User: The target is a GyrI-like small molecule binding domain-containing protein from Chloroflexota.

Target sequence: MNRSIEPTKLDLKTRLKHLYTNPLQEVVIVEVPTMQFLMLDGRGDPNTAQEYKDAIETLYTVAYTTKFLLKNEAALDYPVMPLEGLWWADGGREAPRENWQWTMMIMQPDCVTEVWFAEACRQAQRKKNPRALEKIRLGQFSEGTVAQIMHIGPFADEGPTLEKLDRFFVEHGYAFRGKHHEIYLNDLRRVASDKMRTIIRHPLDEEPFQNDDGWHRRRTVN

Starting minibinder: MSDKVKKKFKRFVFLFQALIEQIKEAKKAYDNGNPEEFFEEFRIVLRLLERLIEIIEEFKEEE

Predicted starting complex, target first:
Amino acid sequence: MNRSIEPTKLDLKTRLKHLYTNPLQEVVIVEVPTMQFLMLDGRGDPNTAQEYKDAIETLYTVAYTTKFLLKNEAALDYPVMPLEGLWWADGGREAPRENWQWTMMIMQPDCVTEVWFAEACRQAQRKKNPRALEKIRLGQFSEGTVAQIMHIGPFADEGPTLEKLDRFFVEHGYAFRGKHHEIYLNDLRRVASDKMRTIIRHPLDEEPFQNDDGWHRRRTVN
Amino acid sequence: MSDKVKKKFKRFVFLFQALIEQIKEAKKAYDNGNPEEFFEEFRIVLRLLERLIEIIEEFKEEE
């Protein structure tokens, strides 16, 4: 057969626009469905830790290998979605960054099943064999109701943005749930730091006082 | 046996496994009563079948 098979394009950016944009720098509430992600867990300061650098390299290697595998074999073409991260630490946000734990992740469309993921990992191993390959997983993640806000600028300047988010929770009586979530909408290597766009997201609970689990006590005492 | 033949067979097995999974995804859409999703998923089934047919034809050409 002499004809090329034209790829079917999956416009993930348009379909998920409400999750990946925040055109006003105001807090908004969104409903986040269960989605699947390439994921790598680790620990350490993202500015200095080799484990973090290895995780990022591995995520992008597998994400692009998967994208081209599906394009070449299934004629499905989709964009590699932004890098995302979940962040937490014993002792909270004020803990030293070398003690911070993270899950770095890249969203994958539903057509990327375990069969495609396994083959992509085998190909990545043969080509580049990135250092975190044995730890990468394809996993589902559900956040539900979240609050999110756009931060424009360097990561070091997130303080005022986080204060807006904190005030929103206090003013509406919401409790923080789950983990701090960041979505990096552009590539630091390609844009000036004062033009970086990051969505800061946190899951919320509307009825946190139904059971006294200690979250409200810690917040009210401080 | 030829390294080309071994490589083609490995690709065939991988694509066959992907086809089985894709048929299951199309069936889930059918069972859920979602005809748009069913046709989207089934189109992928058909493209995987085209790839498998191409591999079979390549084996015949190497005889």

How does this design sit on it?

Expert: All structures and binding outcomes here are computed predictions, not measurements. The binder uses two helices. On the first, Phe14, Leu15, Gln17 and Ala18 cover a target patch formed by Leu69, Glu73, Val115, Trp116 and Glu119, flanked by polar contacts from Arg11 and Glu21. On the second, Ile44, Arg47 and Leu48 meet the target's Ile5, Ala74, Ala75, Leu76 and Trp116, while Arg43 and Arg51 add hydrogen bonds. This design is the current lead until a variant outranks it.

User: What does p.Glu21Lys do to the binder?

Expert: Glu21 hydrogen-bonds to the target's Thr113 and lies against Val115. With lysine, predicted affinity is far lower, and no reliable pose emerges. Lysine cannot accept a hydrogen bond as a carboxylate does, which may explain the loss.

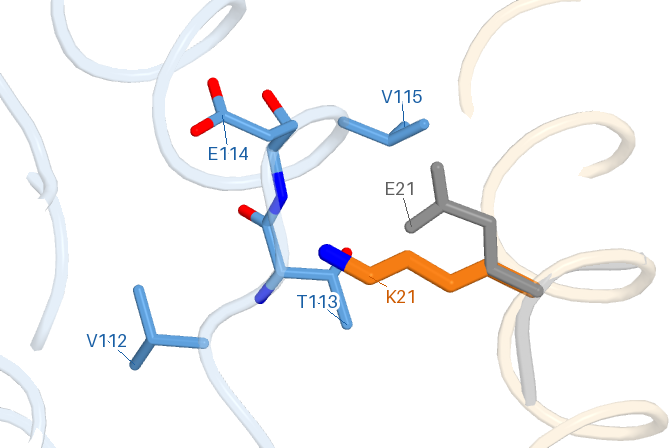
The p.Glu21Lys variant laid onto the earlier pose near target Thr113 and Val115, with the old side chain gray, the new one orange and target residues blue. Throughout, dashed lines are the polar contacts of just the one model drawn; the text follows the consensus of the predictions, so the two can differ.

User: And p.Leu15Arg?

Expert: Leu15 rests against the target's Glu73. The variant ranks much lower, and its placement is uncertain. Although arginine could in principle pair with glutamate, a long, charged side chain may be hard to accommodate here.

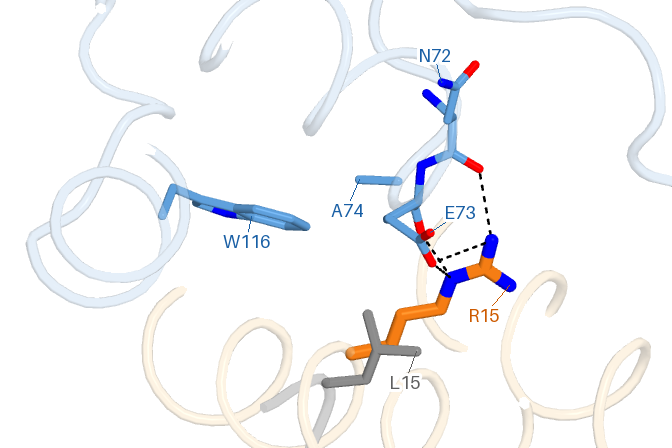
Close-up of p.Leu15Arg with target Glu73 and Trp116.

User: What about p.Ala18Arg?

Expert: Ala18 sits against the target's Trp116. The predicted effect is strongly negative, with no dependable binding mode. Alanine probably lets the helix approach the tryptophan closely, leaving no room for arginine.

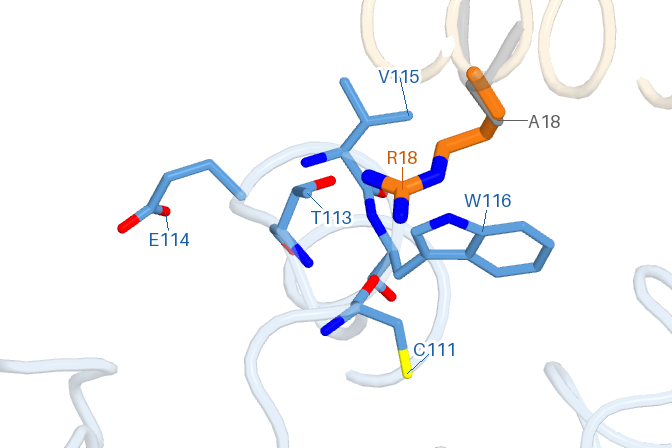
The p.Ala18Arg variant laid onto the earlier pose near target Val115 and Trp116.

User: What happens with p.Arg11Glu and p.Ile44Thr together?

Expert: Arg11 forms a salt bridge with the target's Glu73, and Ile44 touches its Leu76. The pair gives a large predicted loss and no trustworthy pose. Glutamate might repel Glu73, and threonine offers less nonpolar surface, but their effects cannot be separated.

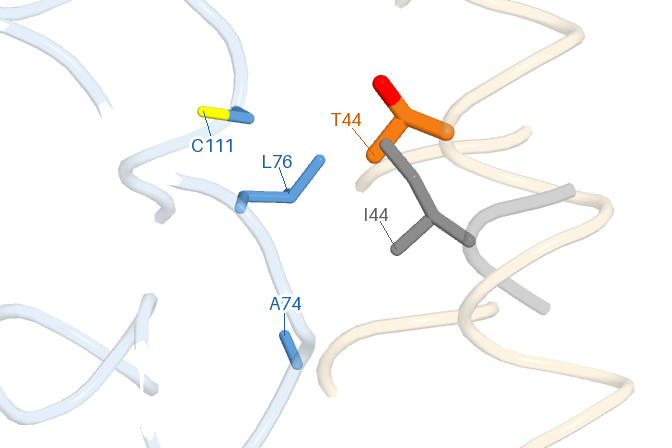
Close-up of p.Ile44Thr with target Ala74, Leu76 and Cys111.

User: And p.Ile44Asn alone?

Expert: This replaces the same isoleucine beside the target's Leu76. The variant is predicted to bind more weakly and has no well-defined position. A polar amide is likely a poor partner for leucine.

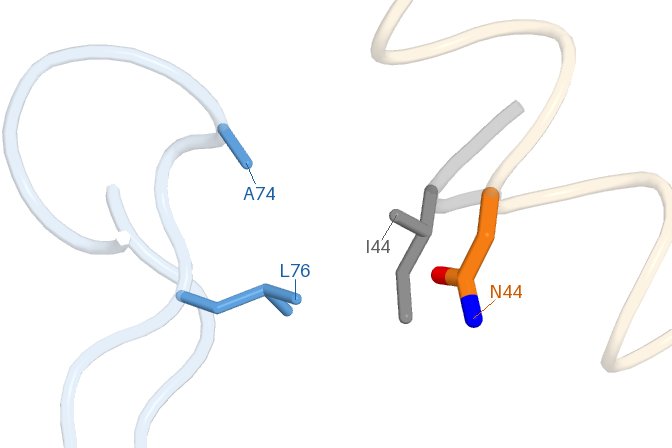
Close-up of p.Ile44Asn with target Ala74 and Leu76.

User: How does p.Leu48Tyr fare?

Expert: Leu48 leans on the target's Trp116. Tyrosine ranks lower, without a convincing pose. Aromatic rings can pair well with tryptophan, but this space may suit only something smaller and more flexible.

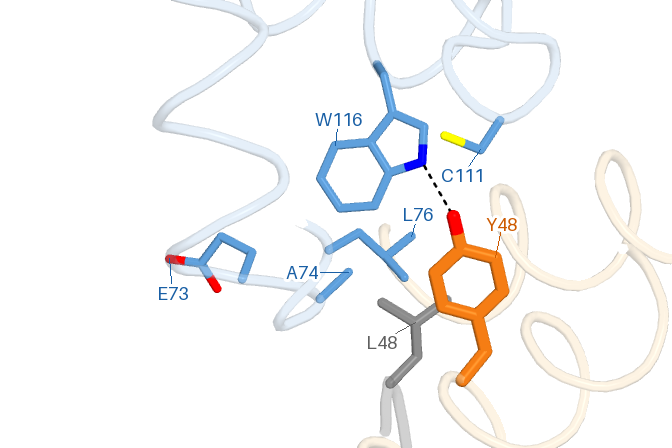
Close-up of p.Leu48Tyr with target Ala74, Leu76 and Trp116.

User: What follows from p.Arg51Pro?

Expert: Arg51 hydrogen-bonds to the backbone of the target's Asn72 and lies along Glu73. Predicted affinity is lower. Proline only grazes Glu73, and the binder shifts: Leu15 leaves Glu73, and Arg47 leaves Ala74 and Ala75. The binder's Glu21 gains a hydrogen bond to the Val115 backbone, but its Glu41 nears the like-charged Asp110. Proline probably both removes an anchor and strains the helix.

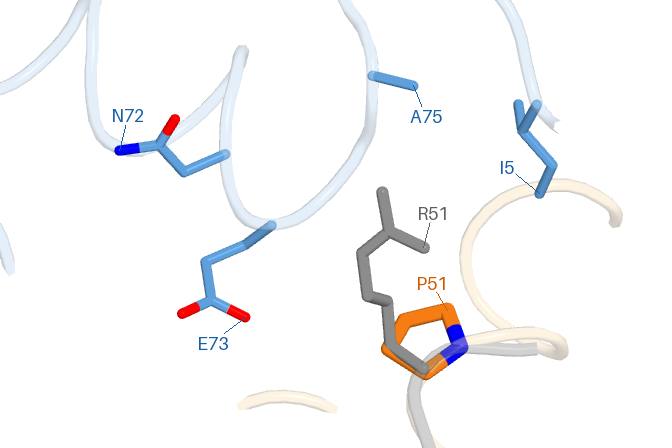
Close-up of p.Arg51Pro with target Asn72 and Glu73.

User: And p.Phe14Met?

Expert: Phe14 spans the target's Leu69, Val115, Trp116 and Glu119. The predicted effect is negative. Methionine keeps the other contacts but misses Leu69, suggesting that the broad ring fills this site better.

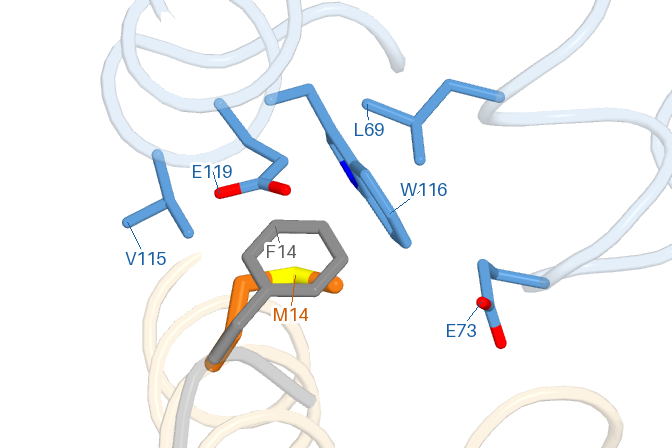
Close-up of p.Phe14Met with target Leu69, Val115, Trp116 and Glu119.

User: What about p.Leu15Thr?

Expert: This exchanges the leucine lying on the target's Glu73. Predicted affinity is essentially unchanged, so the current lead stays. Threonine makes no lasting contact. The binder's Gln22 gains hydrogen bonds to the target's Trp116 and Cys111 backbone, while Ile44 leaves Leu76 and Glu37 approaches the like-charged Asp110. These changes may cancel, and a short side chain seems easier to tolerate here than arginine.

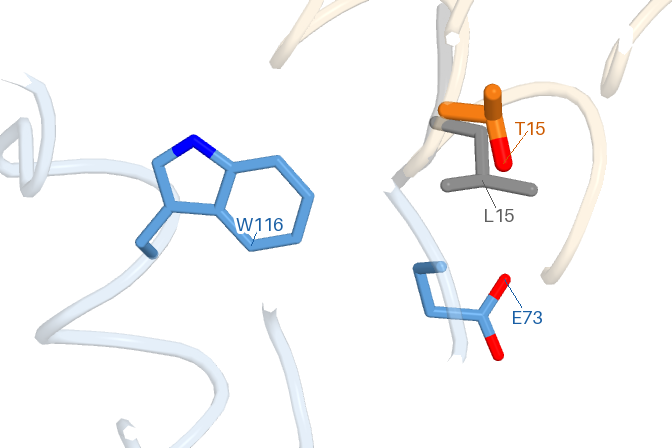
Close-up of p.Leu15Thr with target Glu73 and Trp116.

User: Suppose p.Leu15Gln is combined with p.Ile44Phe?

Expert: The original residues touch the target's Glu73 and Leu76, respectively. The variant is predicted to bind much more weakly, and its pose is unresolved. Glutamine is longer and polar, and phenylalanine could crowd Leu76, but either or both may be responsible.

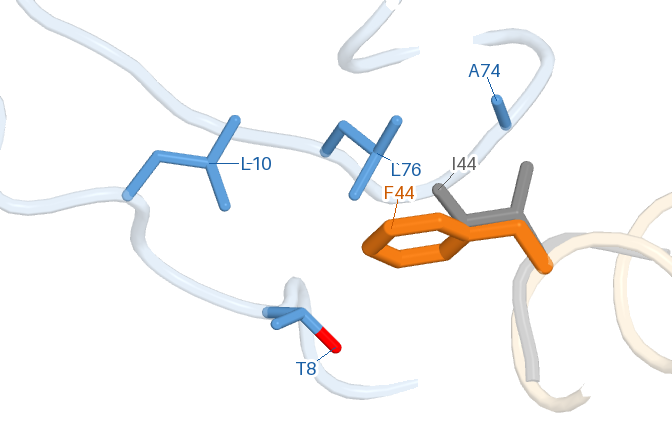
The variant carrying p.Ile44Phe laid onto the earlier pose near target Leu10, Ala74 and Leu76.

User: What does p.Arg47Asn do?

Expert: Arg47 lies across the target's Ile5, Ala74 and Ala75. The result is a large predicted gain, making this the current lead. Asparagine still touches Ile5 and Ala74 and now hydrogen-bonds to the Ala74 backbone. The binder's Glu21 also bonds to the Val115 backbone, and its Gln22 to Trp116 and the Cys111 backbone. A compact amide may suit the exposed backbone and let both helices settle.

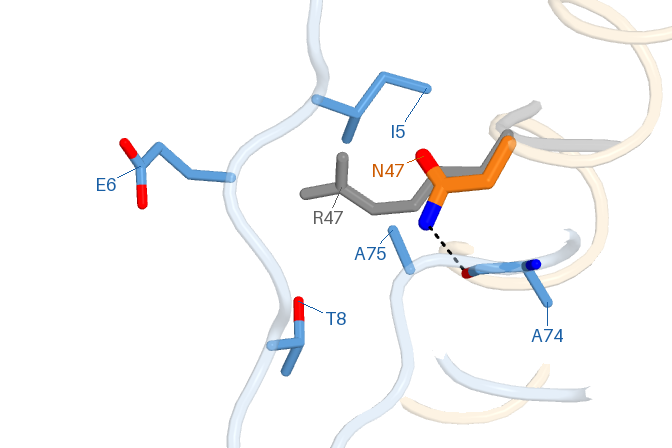
Close-up of p.Arg47Asn with target Ile5, Ala74 and Ala75.

User: On that background, what about p.Phe14Tyr?

Expert: Phe14 is the ring in the target's Leu69, Val115, Trp116 and Glu119 patch. Tyrosine ranks far lower and yields no credible pose. Its hydroxyl may lack room or a partner. Together with the methionine result, this suggests a site closely matched to phenylalanine.

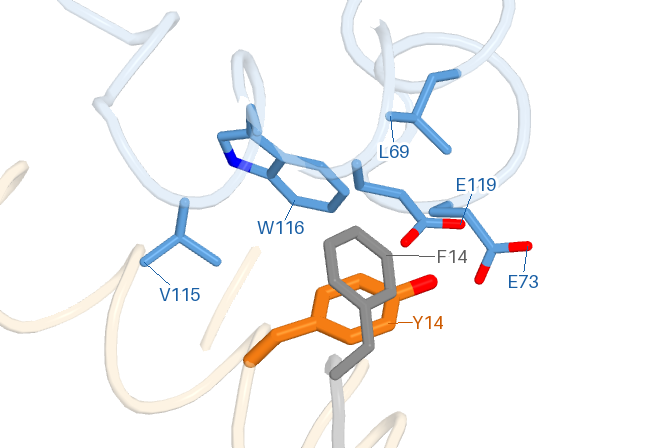
Close-up of p.Phe14Tyr with target Leu69, Val115, Trp116 and Glu119.

User: And p.Glu50Arg?

Expert: In the current lead, Glu50 touches the target's Ile5. Predicted affinity is much lower. Arginine keeps that contact, but the binder's Gln22 loses its bond to the Cys111 backbone, and Glu41 also leaves Cys111. Positive charge near the target's Arg3 might be unfavorable, though the local contacts do not explain so large a drop.

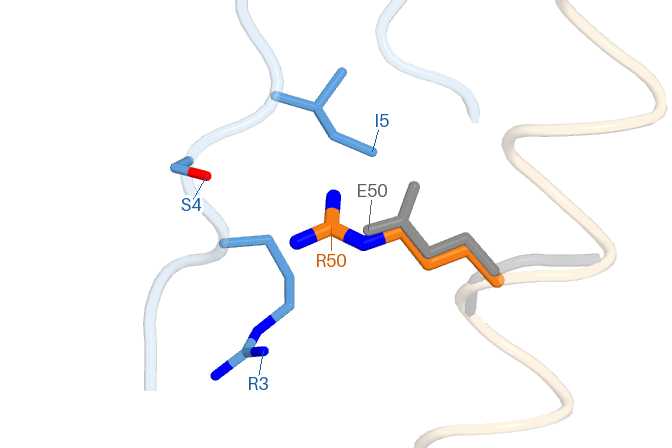
Close-up of p.Glu50Arg with target Arg3, Ser4 and Ile5.

User: How do p.Arg11Thr and p.Glu25Leu fare together?

Expert: Arg11 makes the salt bridge to the target's Glu73, while Glu25 just brushes Asp110 and Thr113. The variant ranks higher and becomes the current lead. Thr11 has no persistent contact, and Leu25 skims Asp110, Cys111 and Thr113. The binder's Leu15 now reaches Trp116, Leu48 reaches Ala74, and Asn47 bonds to Thr8, although Gln22 loses its hydrogen bonds and Glu41 leaves Cys111. Removing an acid near Asp110 may help, but neither replacement can be credited alone. The Arg11 salt bridge appears dispensable here.

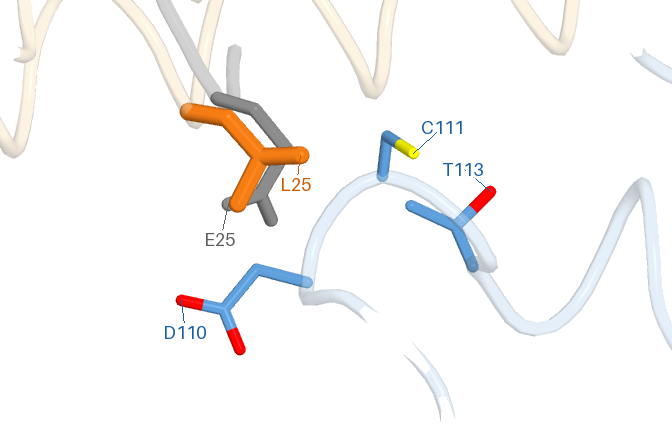
Close-up of p.Glu25Leu with target Asp110, Cys111 and Thr113.

User: What happens with p.Ala29Tyr?

Expert: Ala29 has no regular contact with the target. The variant is predicted to bind more tightly and takes over as the current lead. Tyrosine hydrogen-bonds to the target's Asp110, Leu25 settles against that residue, and the binder's Glu37 no longer sits close to it. Gln22 regains its bonds to Trp116 and the Cys111 backbone, while Asn47 loses its bond to Thr8 and Arg51 its packing on Glu73. Tyrosine's reach probably extends the interface across a gap that alanine cannot span.

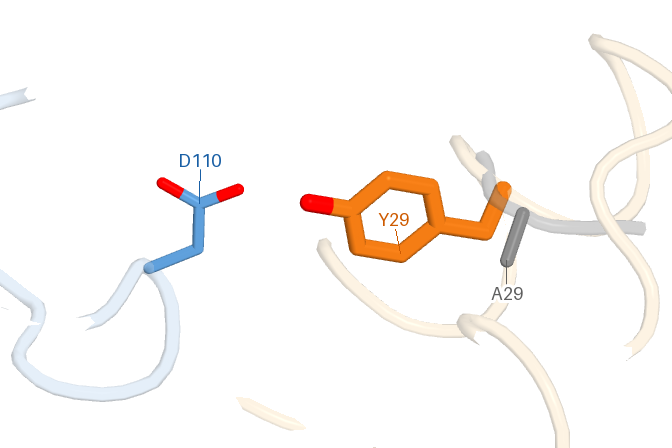
Close-up of p.Ala29Tyr with target Asp110.

User: What about p.Gln22Tyr with p.Glu37Asp?

Expert: Gln22 hydrogen-bonds to the target's Trp116 and Cys111 backbone, whereas Glu37 has no stable partner there. The predicted effect is strongly negative, and the binder cannot be placed reliably. The contacts make Gln22 the likelier cause, though this pair cannot establish that.

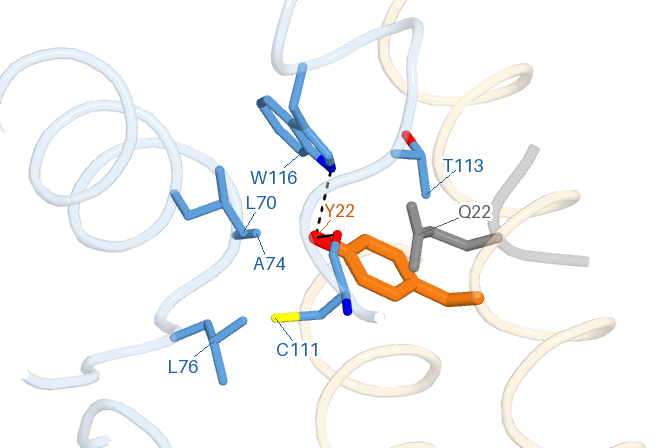
Close-up of p.Gln22Tyr, from the paired variant, with target Cys111, Thr113 and Trp116.

User: And p.Gln22Tyr by itself?

Expert: Only the glutamine bonding to the target's Cys111 and Trp116 changes. This too is a large predicted loss with an uncertain pose, so tyrosine is sufficient to cause the drop. Glutamine's slim amide can both donate and accept hydrogen bonds, and a bulky ring probably cannot fit in its place.

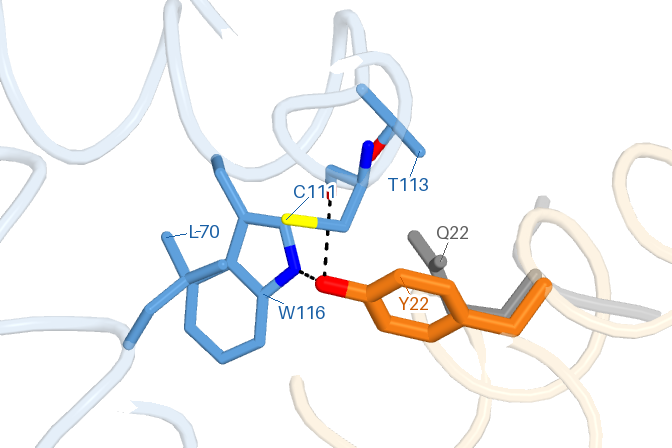
Close-up of p.Gln22Tyr with target Leu70, Cys111, Thr113 and Trp116.

User: What does p.Glu40Leu do?

Expert: Glu40 forms a salt bridge with the target's Arg15. Predicted affinity is higher, and the variant becomes the current lead. Leucine packs against the target's Leu10, and the binder's Glu37 takes over the bridge to Arg15. Some contacts lapse: Glu21 with Val115, Gln22 with the Cys111 backbone, and Leu25 with Asp110. The likely benefit is added nonpolar contact while a charge pair is preserved.

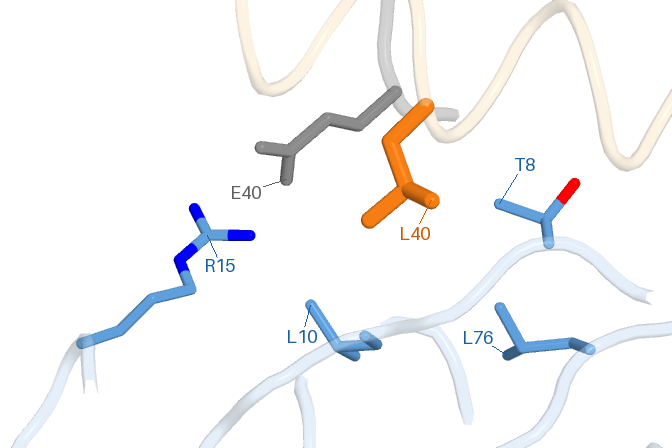
Close-up of p.Glu40Leu with target Leu10 and Arg15.

User: Which design ranks highest overall?

Expert: The one carrying p.Arg11Thr, p.Glu25Leu, p.Ala29Tyr, p.Glu40Leu and p.Arg47Asn. It ranks far above the start, with a confidently predicted interface.

Final sequence: MSDKVKKKFKTFVFLFQALIEQIKLAKKYYDNGNPEEFFLEFRIVLNLLERLIEIIEEFKEEE

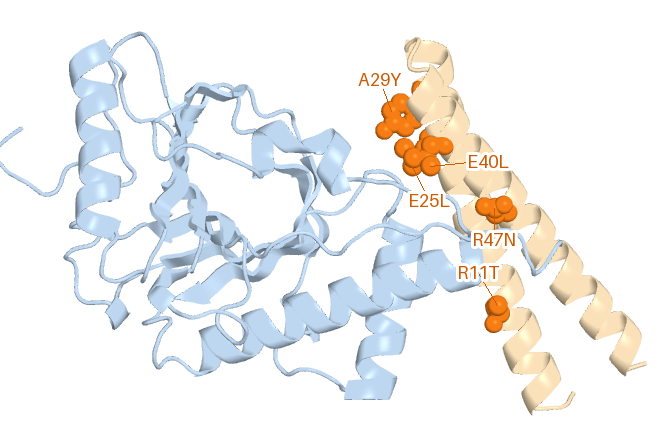
The whole final complex, with the target pale blue, the binder pale orange and side chains that differ from the start as orange spheres.

User: So what does this target want from a binder?

Expert: The predictions favor a closely fitted nonpolar center around the target's Trp116 and Leu76. On the binder, that means phenylalanine at 14, a small residue at 18, and aliphatic side chains such as Ile44 and Leu48. Leucine at 40 extends this surface to the target's Leu10.

Around that center, they favor polar groups with the right reach: Asn47 to the target's Ala74 backbone, Gln22 to Trp116, Tyr29 to Asp110, Glu37 to Arg15 and Arg51 to Glu73, with Glu21 kept against Thr113. Binder position 15 tolerates threonine, and position 11 can give up its salt bridge, at least alongside Leu25.

They disfavor tyrosine at binder positions 14, 22 and 48, methionine at 14, asparagine at 44 and proline at 51. Introducing a positive charge at 15, 18, 21 or 50 brings a large predicted loss, even though the target offers acidic residues at this site.